Student: How can a small helical binder grip a site that mixes exposed backbone, hydrophobic patches and charged side chains? The target is a lysozyme from Gammaproteobacteria.

Target sequence: MQISEKGLAKLKGYEGCSLTSYRCPAGVWTIGYGHTLGVKPGDAITEQQAEQFLLDDLAPVYITIEHNVKVKLTQGQFDALCSFIFNCGAGAFVRSTLLKKLNAGDYNGAANEFMRWNMAGGRILPGLDARRASEKTMFLS

Starting 77-residue minibinder: DDDDDEVFDFFLSQFDNAVFVMKYYFPDDEEFKELAELYEKMAKNEPLSEEEADRAQELMNKFQLRLREIVKIILKQ

The predicted pose of the binder on its target:
């Protein structure tokens, strides 16, 4: 199962994109929507290349879903999980109450868990609230 | 500030998404264990030296290429 065109468009809308390379906060060369493979100082890409890198970088997310989700998913549910895991990380997802409720067949309970993931640096961020609400809507669609 | 914290957390998530899956396929590889240690430094907000950052990128490139070959097999099913 792969992210839909609609799901990808939503994900791109949440994420910042750089068409020129830069060092991430950890000092690693980065481009596009957080892509690091093969990135060198002075690299520049098109939006189309950035999108392809994003699609390539979703493959680990798909593997995480395949290995850890034990129930059937709709396309909207899959897309929402892709966006959530891409943003919050596989480790956070695997340990989450969201995943526990999902694997128990409690889809509505799992949908409500998205709203708990609204913090960075110990502070609630309105932008994360908005993203989680959009992901919840996608999950329930 | 809030933007800096969100940016840092996002980059940690990108490394975590890759490393989490790599643990499944390369758990005993010594170079992968080195990458995982560098990731743990980042997760503790410990700055990497320029040498450590270059090494982390070298190792990430190596294991991401290996993982992409595995993914091609999985997704072609």
């Amino acid at each position: 199962m792969q992210i839909s065109e609609k799901g990808l468009a939503k994900l791109k809308g949440y994420e910042g994109c750089s068409l020129t390379s830069y060092r991430c906060p950890a000092g690693v060369w980065t481009i596009g929507y957080g892509h690091t493979l093969g990135v060198k100082p002075g690299d520049a890409i098109t939006e189309q290349q950035a999108e392809q890198f994003l699609l390539d970088d979703l493959a680990p997310v798909y593997i995480t879903i395949e290995h850890n989700v034990k129930v059937k998913l709709t396309q909207g549910q899959f897309d929402a999980l892709c966006s959530f895991i891409f943003n919050c990380g596989a480790g956070a997802f695997v340990r989450s109450t969201l995943l526990k409720k999902l694997n128990a067949g409690d889809y509505n309970g799992a949908a409500n868990e998205f709203m708990r993931w609204n913090m960075a640096g110990g502070r609630i961020l309105p932008g994360l609230d908005a993203r989680r609400a959009s992901e919840k809507t996608m999950f329930l669609s | 500030d809030d933007d800096d914290d969100e940016v840092f957390d996002f980059f940690l998530s990108q490394f975590d998404n890759a490393v989490f899956v790599m643990k499944y396929y390369f758990p005993d590889d010594e170079e992968f264990k080195e990458l995982a240690e560098l990731y743990e430094k980042m997760a503790k907000n410990e700055p990497l030296s320029e040498e450590e950052a270059d090494r982390a990128q070298e190792l990430m490139n190596k294991f991401q290429l290996r993982l992409r070959e595995i993914v091609k097999i999985i997704l072609k099913q």

Tutor: It has to cover nonpolar surface while giving buried polar groups partners to replace water. Here binder helices 1 and 3 make most of the contacts. All the structures and outcomes we discuss are computed predictions, untested by experiment.

Student: Would you expect the first step, D16N/A18S, to destabilise the complex?

Tutor: Yes, it is likely much less stable. In helix 1, N16 keeps the aspartate's hydrogen bonds to the backbone of target G91 and A90, and S18, like alanine, only grazes target P60. Binder D2 loses its salt bridge to target R123, but the local contacts don't explain so large a drop.

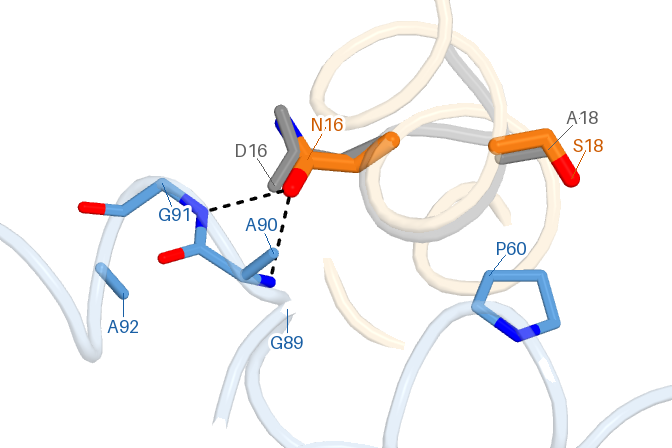
D16N/A18S near target P60, A90 and G91, with old side chains gray, new ones orange and target residues blue. In every panel, a dashed line is a polar contact in that particular model; a bond that most other predictions lack is treated as absent in the text.

Student: If the binder carried Q14R, would its predicted binding get stronger?

Tutor: No, it is predicted to weaken. In helix 1, R14 keeps glutamine's hydrogen bond to the target F86 backbone, adding another to Y33 and a salt bridge to E15. However, the binder shifts and its N-terminus loses contacts, so accommodating arginine may cost more than it brings.

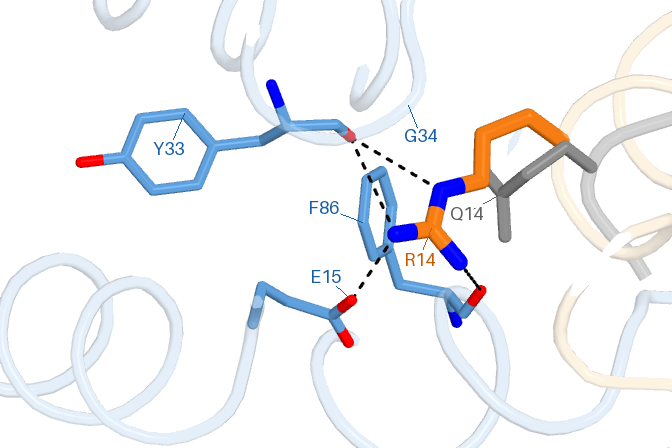
Q14R with target E15, Y33, G34 and F86.

Student: Does A18Y make this a better or a worse binder?

Tutor: A better one, by prediction. Alanine hardly reaches target P60, whereas tyrosine rests against P60 and D57 and hydrogen-bonds to D57. It seems to fill unused space while offering the carboxylate a donor. This becomes the best design so far, and A18Y carries forward.

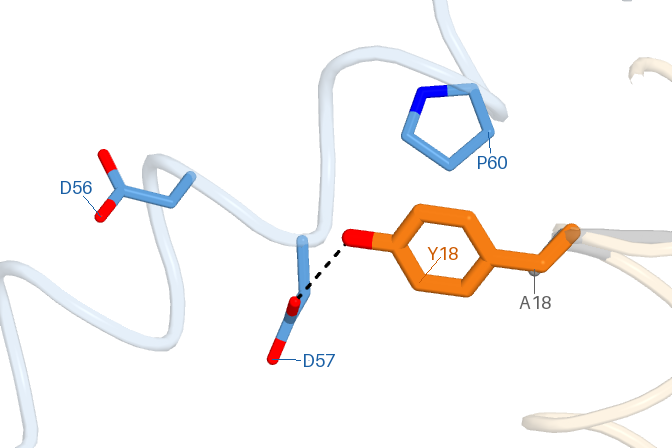
A18Y with target D56, D57 and P60.

Student: Characterise the binding outcome of adding F20Y/Q64R.

Tutor: Impaired binding is predicted. In helix 1, Y20 trades phenylalanine's contact with target G91 for T64 and a hydrogen bond to N68. In helix 3, R64 stays against target L37 but loses glutamine's hydrogen bond to T36. That loss may matter, though this step cannot separate the substitutions.

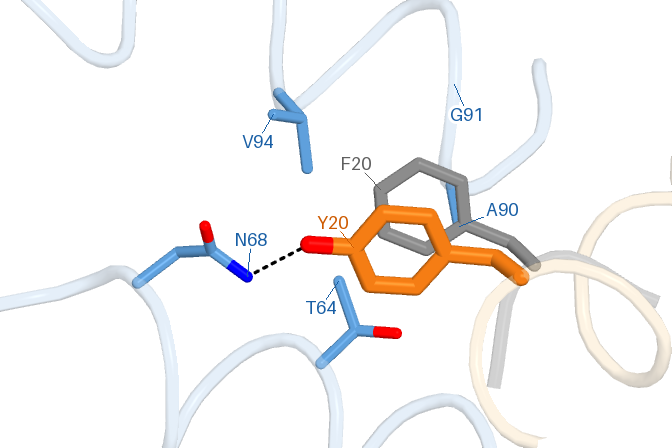
F20Y with target T64, N68, A90 and V94.

Student: Would you expect F11L to destabilise the complex?

Tutor: Yes, it is likely destabilised. Binder F11, in helix 1, nestles among target Y22, C24, P25 and T30. Leucine reaches only C24 and V28, suggesting that this patch needs the broad ring.

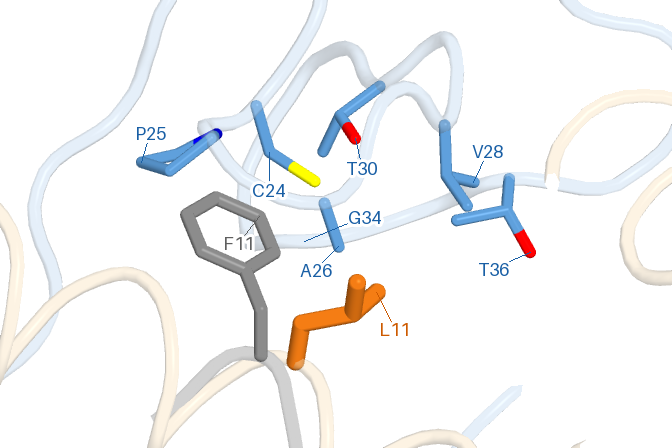
F11L with target C24, P25, V28 and T30.

Student: With D2N/F15T, would predicted binding get stronger?

Tutor: No, it is expected to weaken. In helix 1, neutral N2 gives up the salt bridge to target R123, and the smaller T15 loses phenylalanine's contact with target V28. Binder F11 also loses much of its packing. Either substitution could be responsible.

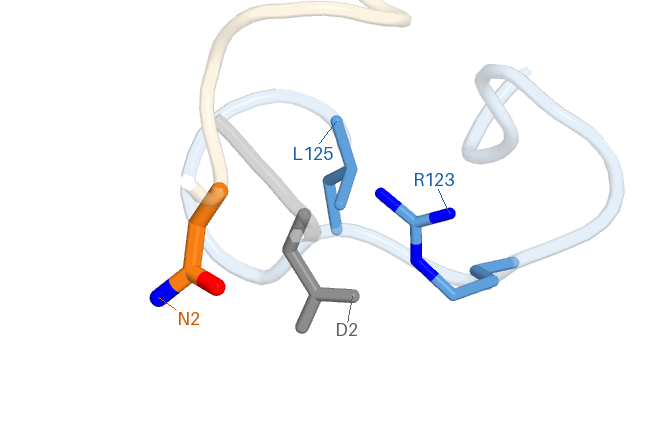
D2N with target R123 and L125.

Student: Is the binder better or worse with E6N?

Tutor: Worse, in the prediction. Binder E6 lies against target L125 and L128, while N6 instead meets R116 and W117, hydrogen-bonding to the R116 backbone. Its neighbours change partners too, so the start of helix 1 apparently settles into a less favorable arrangement.

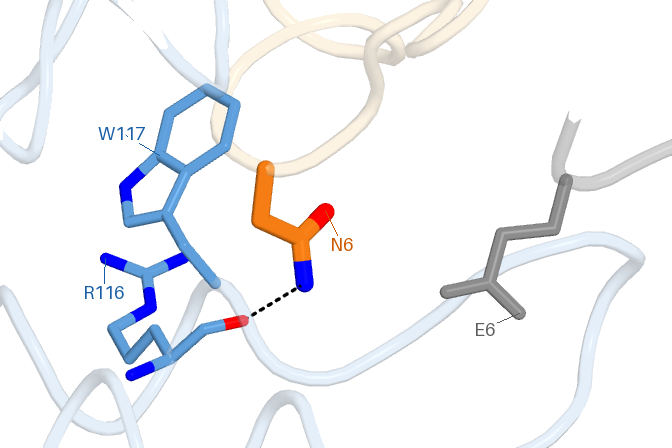
E6N with target R116 and W117, the old binder laid onto the new pose.

Student: Characterise the outcome of M60R.

Tutor: Severely impaired binding is predicted. In helix 3, methionine only brushes target T36, while arginine leans on L37. Meanwhile binder F11 loses target Y22 and P25, and binder F15 loses V28. The harm may come indirectly, through disturbed aromatic packing.

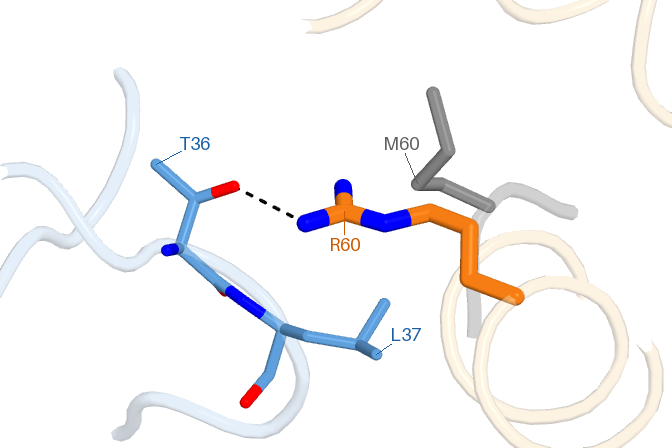
M60R with target T36 and L37.

Student: Would Y18F destabilise the complex?

Tutor: Yes, it likely would. Removing the hydroxyl removes the hydrogen bond to target D57, and the ring no longer sits steadily on D57 or P60. The hydroxyl probably anchors the ring, so bulk alone seems insufficient.

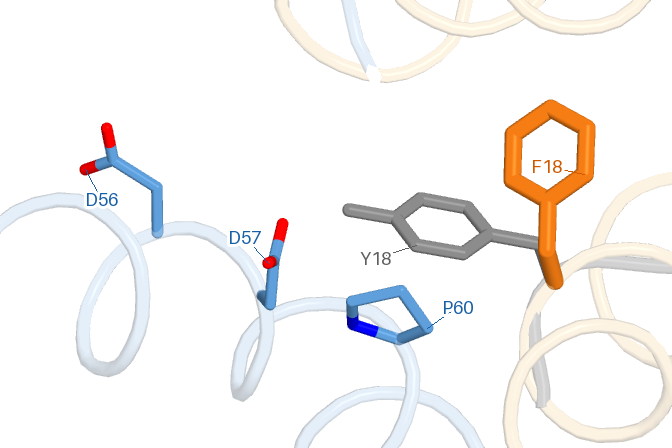
Y18F with target D56, D57 and P60.

Student: If the binder carried F11L/R68L, would modelled binding strengthen?

Tutor: No, it is predicted to weaken. L11 again reaches only target C24 and V28, and L68 in helix 3 loosens arginine's contact with target L37. Since F11L is unfavorable alone, the share of R68L is unclear.

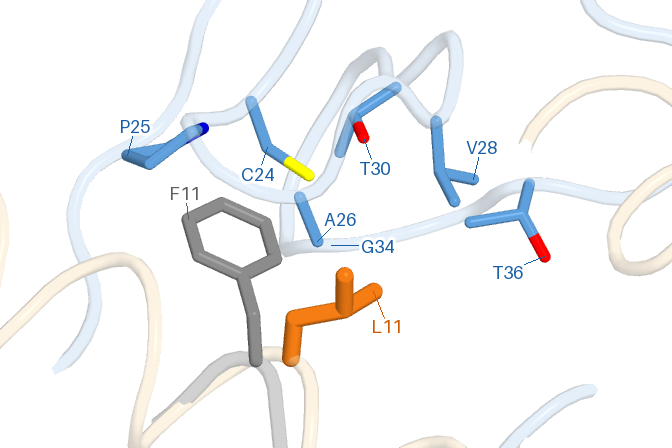
F11L with target C24, P25, V28 and T30.

Student: Does Q14V/Q57D give a better or a worse binder?

Tutor: A worse one is predicted. V14 still touches target F86, but its side chain cannot hydrogen-bond. In helix 3, D57 keeps contact with target V28 but loses glutamine's bonds to the W29 and T36 backbone. Both substitutions remove backbone recognition, a plausible shared cause.

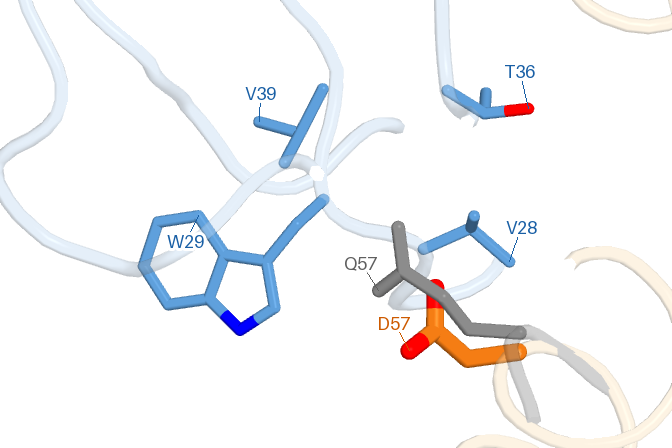
Binder Q57D with target V28, W29 and T36.

Student: Characterise the binding outcome of F20Y/V71Q.

Tutor: Improved binding is predicted. Y20 keeps phenylalanine's contacts with target A90 and V94, again adding T64 and the hydrogen bond to N68. In helix 3, V71 scarcely meets target I63, whereas the longer Q71 lies along A59 and I63. Neither substitution can take sole credit, and both join A18Y in the best design so far.

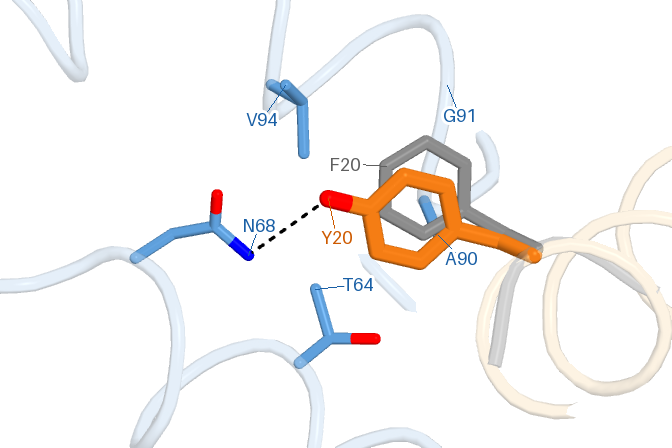
F20Y with target T64, N68, A90 and V94.

Student: Would you expect F11A to destabilise this complex?

Tutor: Yes, stability likely falls. Of the ring's target partners, alanine retains only C24, probably leaving the patch underfilled, as leucine does. Binder D2 also lets go of target R123 and L125.

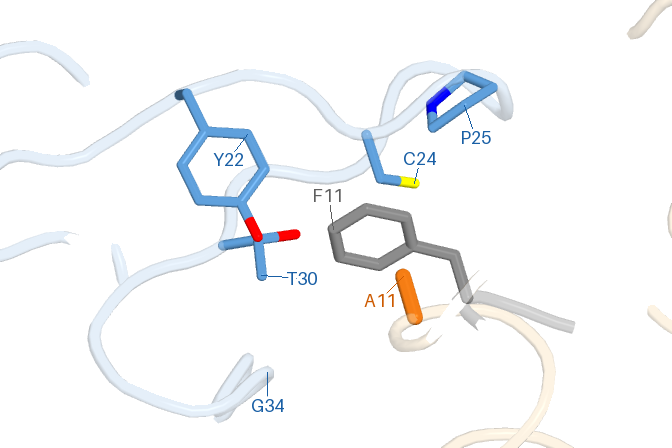
F11A with target Y22, C24, P25 and T30.

Student: Would Q14R/V21L make predicted binding stronger?

Tutor: No, it is expected to stay about the same, so neither substitution is kept. R14 again gains the salt bridge to target E15 while binder D2 loses its own. In helix 1, L21 covers target P60 and I63 as valine does. Leucine might offset arginine's cost, but the background has also changed since Q14R alone.

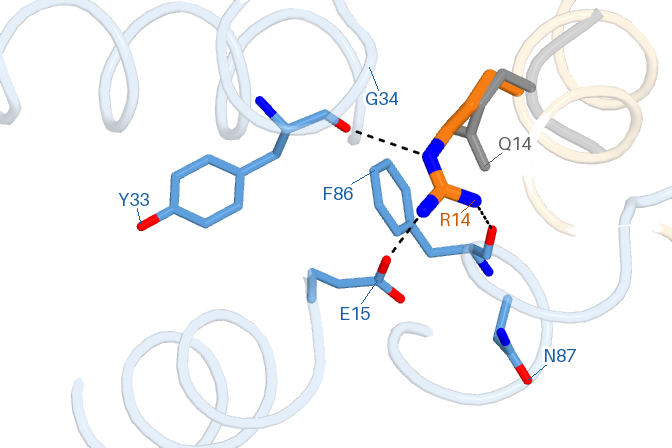
Q14R with target E15, Y33, G34 and F86.

Student: Is the binder better or worse with D9K?

Tutor: Neither; it is predicted to be comparable, and D9 stays. This helix 1 aspartate skims target A120 and G121, while lysine hydrogen-bonds to the M119 backbone. Competition from water may leave that bond worth little.

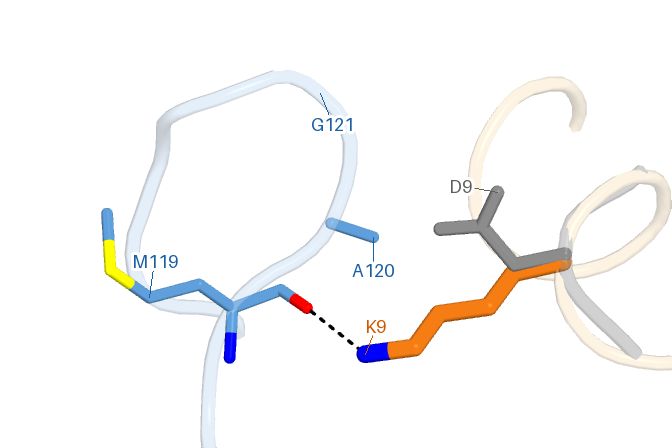
D9K with target M119, A120 and G121.

Student: Characterise the outcome of S13G/Q14R.

Tutor: Greatly impaired binding is predicted. G13 loses serine's hydrogen bonds to the backbone of target N87 and C88. The binder shifts, and R14 neither bonds to target F86 nor pairs with E15. Glycine may also loosen helix 1, though its effect isn't isolated.

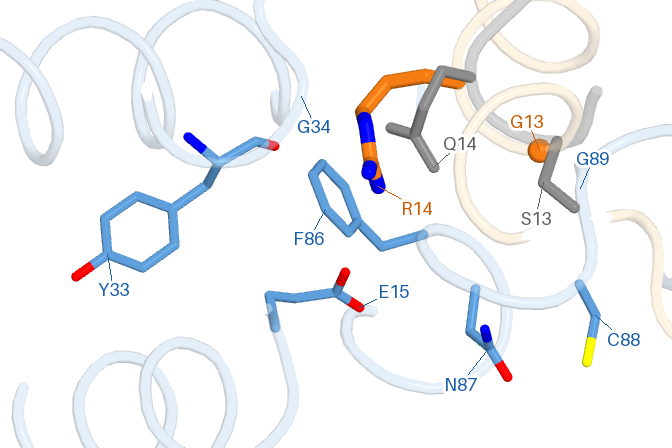
S13G/Q14R with target E15, F86, N87 and C88.

Student: Would L65W destabilise the complex?

Tutor: Yes, that is likely. In helix 3, leucine sits against target L37, while tryptophan finds no lasting contact, and binder Q64 loses its bond to target T36. The indole may be too bulky here.

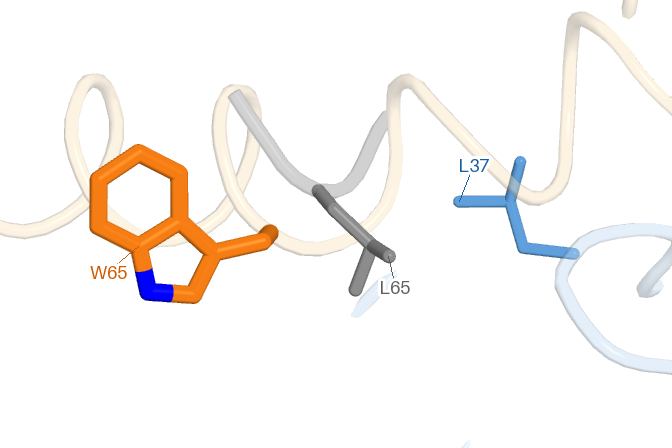
L65W with target L37.

Student: If the binder carried L48I/R68H, would modelled binding get stronger?

Tutor: No, it is predicted to weaken. Binder loop position 48 only grazes target A26 either way. Histidine, shorter and mostly neutral, loses arginine's salt bridge to target D56, a plausible cause that this pair cannot prove.

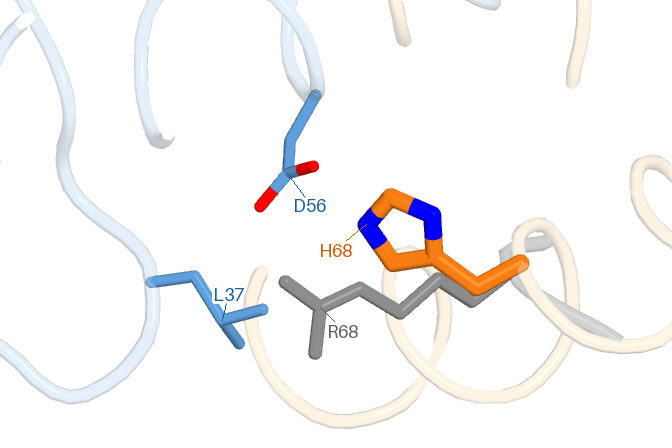
R68H with target L37 and D56.

Student: Does N61W make a better or a worse binder?

Tutor: A worse one, by prediction. In helix 3, tryptophan touches target L37 and G38 but forfeits asparagine's hydrogen bond to the G38 backbone, and binder Q64 loses its bond to target T36. Extra surface apparently cannot replace those polar contacts.

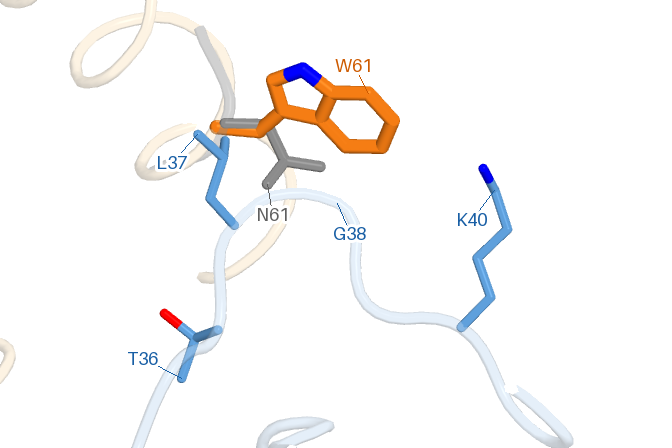
N61W with target T36, L37 and G38.

Student: Which design is best overall?

Tutor: The one carrying A18Y/F20Y/V71Q, which is predicted to bind better than the start and has a confidently modelled interface.

Final sequence: DDDDDEVFDFFLSQFDNYVYVMKYYFPDDEEFKELAELYEKMAKNEPLSEEEADRAQELMNKFQLRLREIQKIILKQ

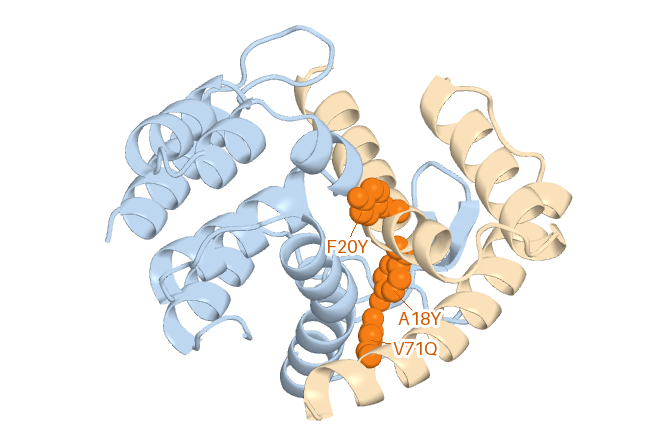
The final complex, with the target pale blue, the binder pale orange and side chains that differ from the start as orange spheres.

Student: What does this target want from a binder?

Tutor: The predictions favor a helix 1 with phenylalanine at 11, against target Y22, C24, P25 and T30, and tyrosine at 18, reaching target D57. They also favor binder Y20 and Q71 as a pair, beside target N68 and I63 respectively.

Around these, they favor keeping the polar side chains that bond to target backbone, binder S13, Q14, Q57 and N61. The same goes for binder Q64 at target T36, L65 at target L37 and R68 at target D56, although much of this evidence comes from paired substitutions.

They disfavor shrinking binder position 11, removing the hydroxyl at 18, and placing asparagine at 6, arginine at 60 or tryptophan at 61 or 65. As Q14R suggests, even a new salt bridge may not pay when existing contacts are lost to make it.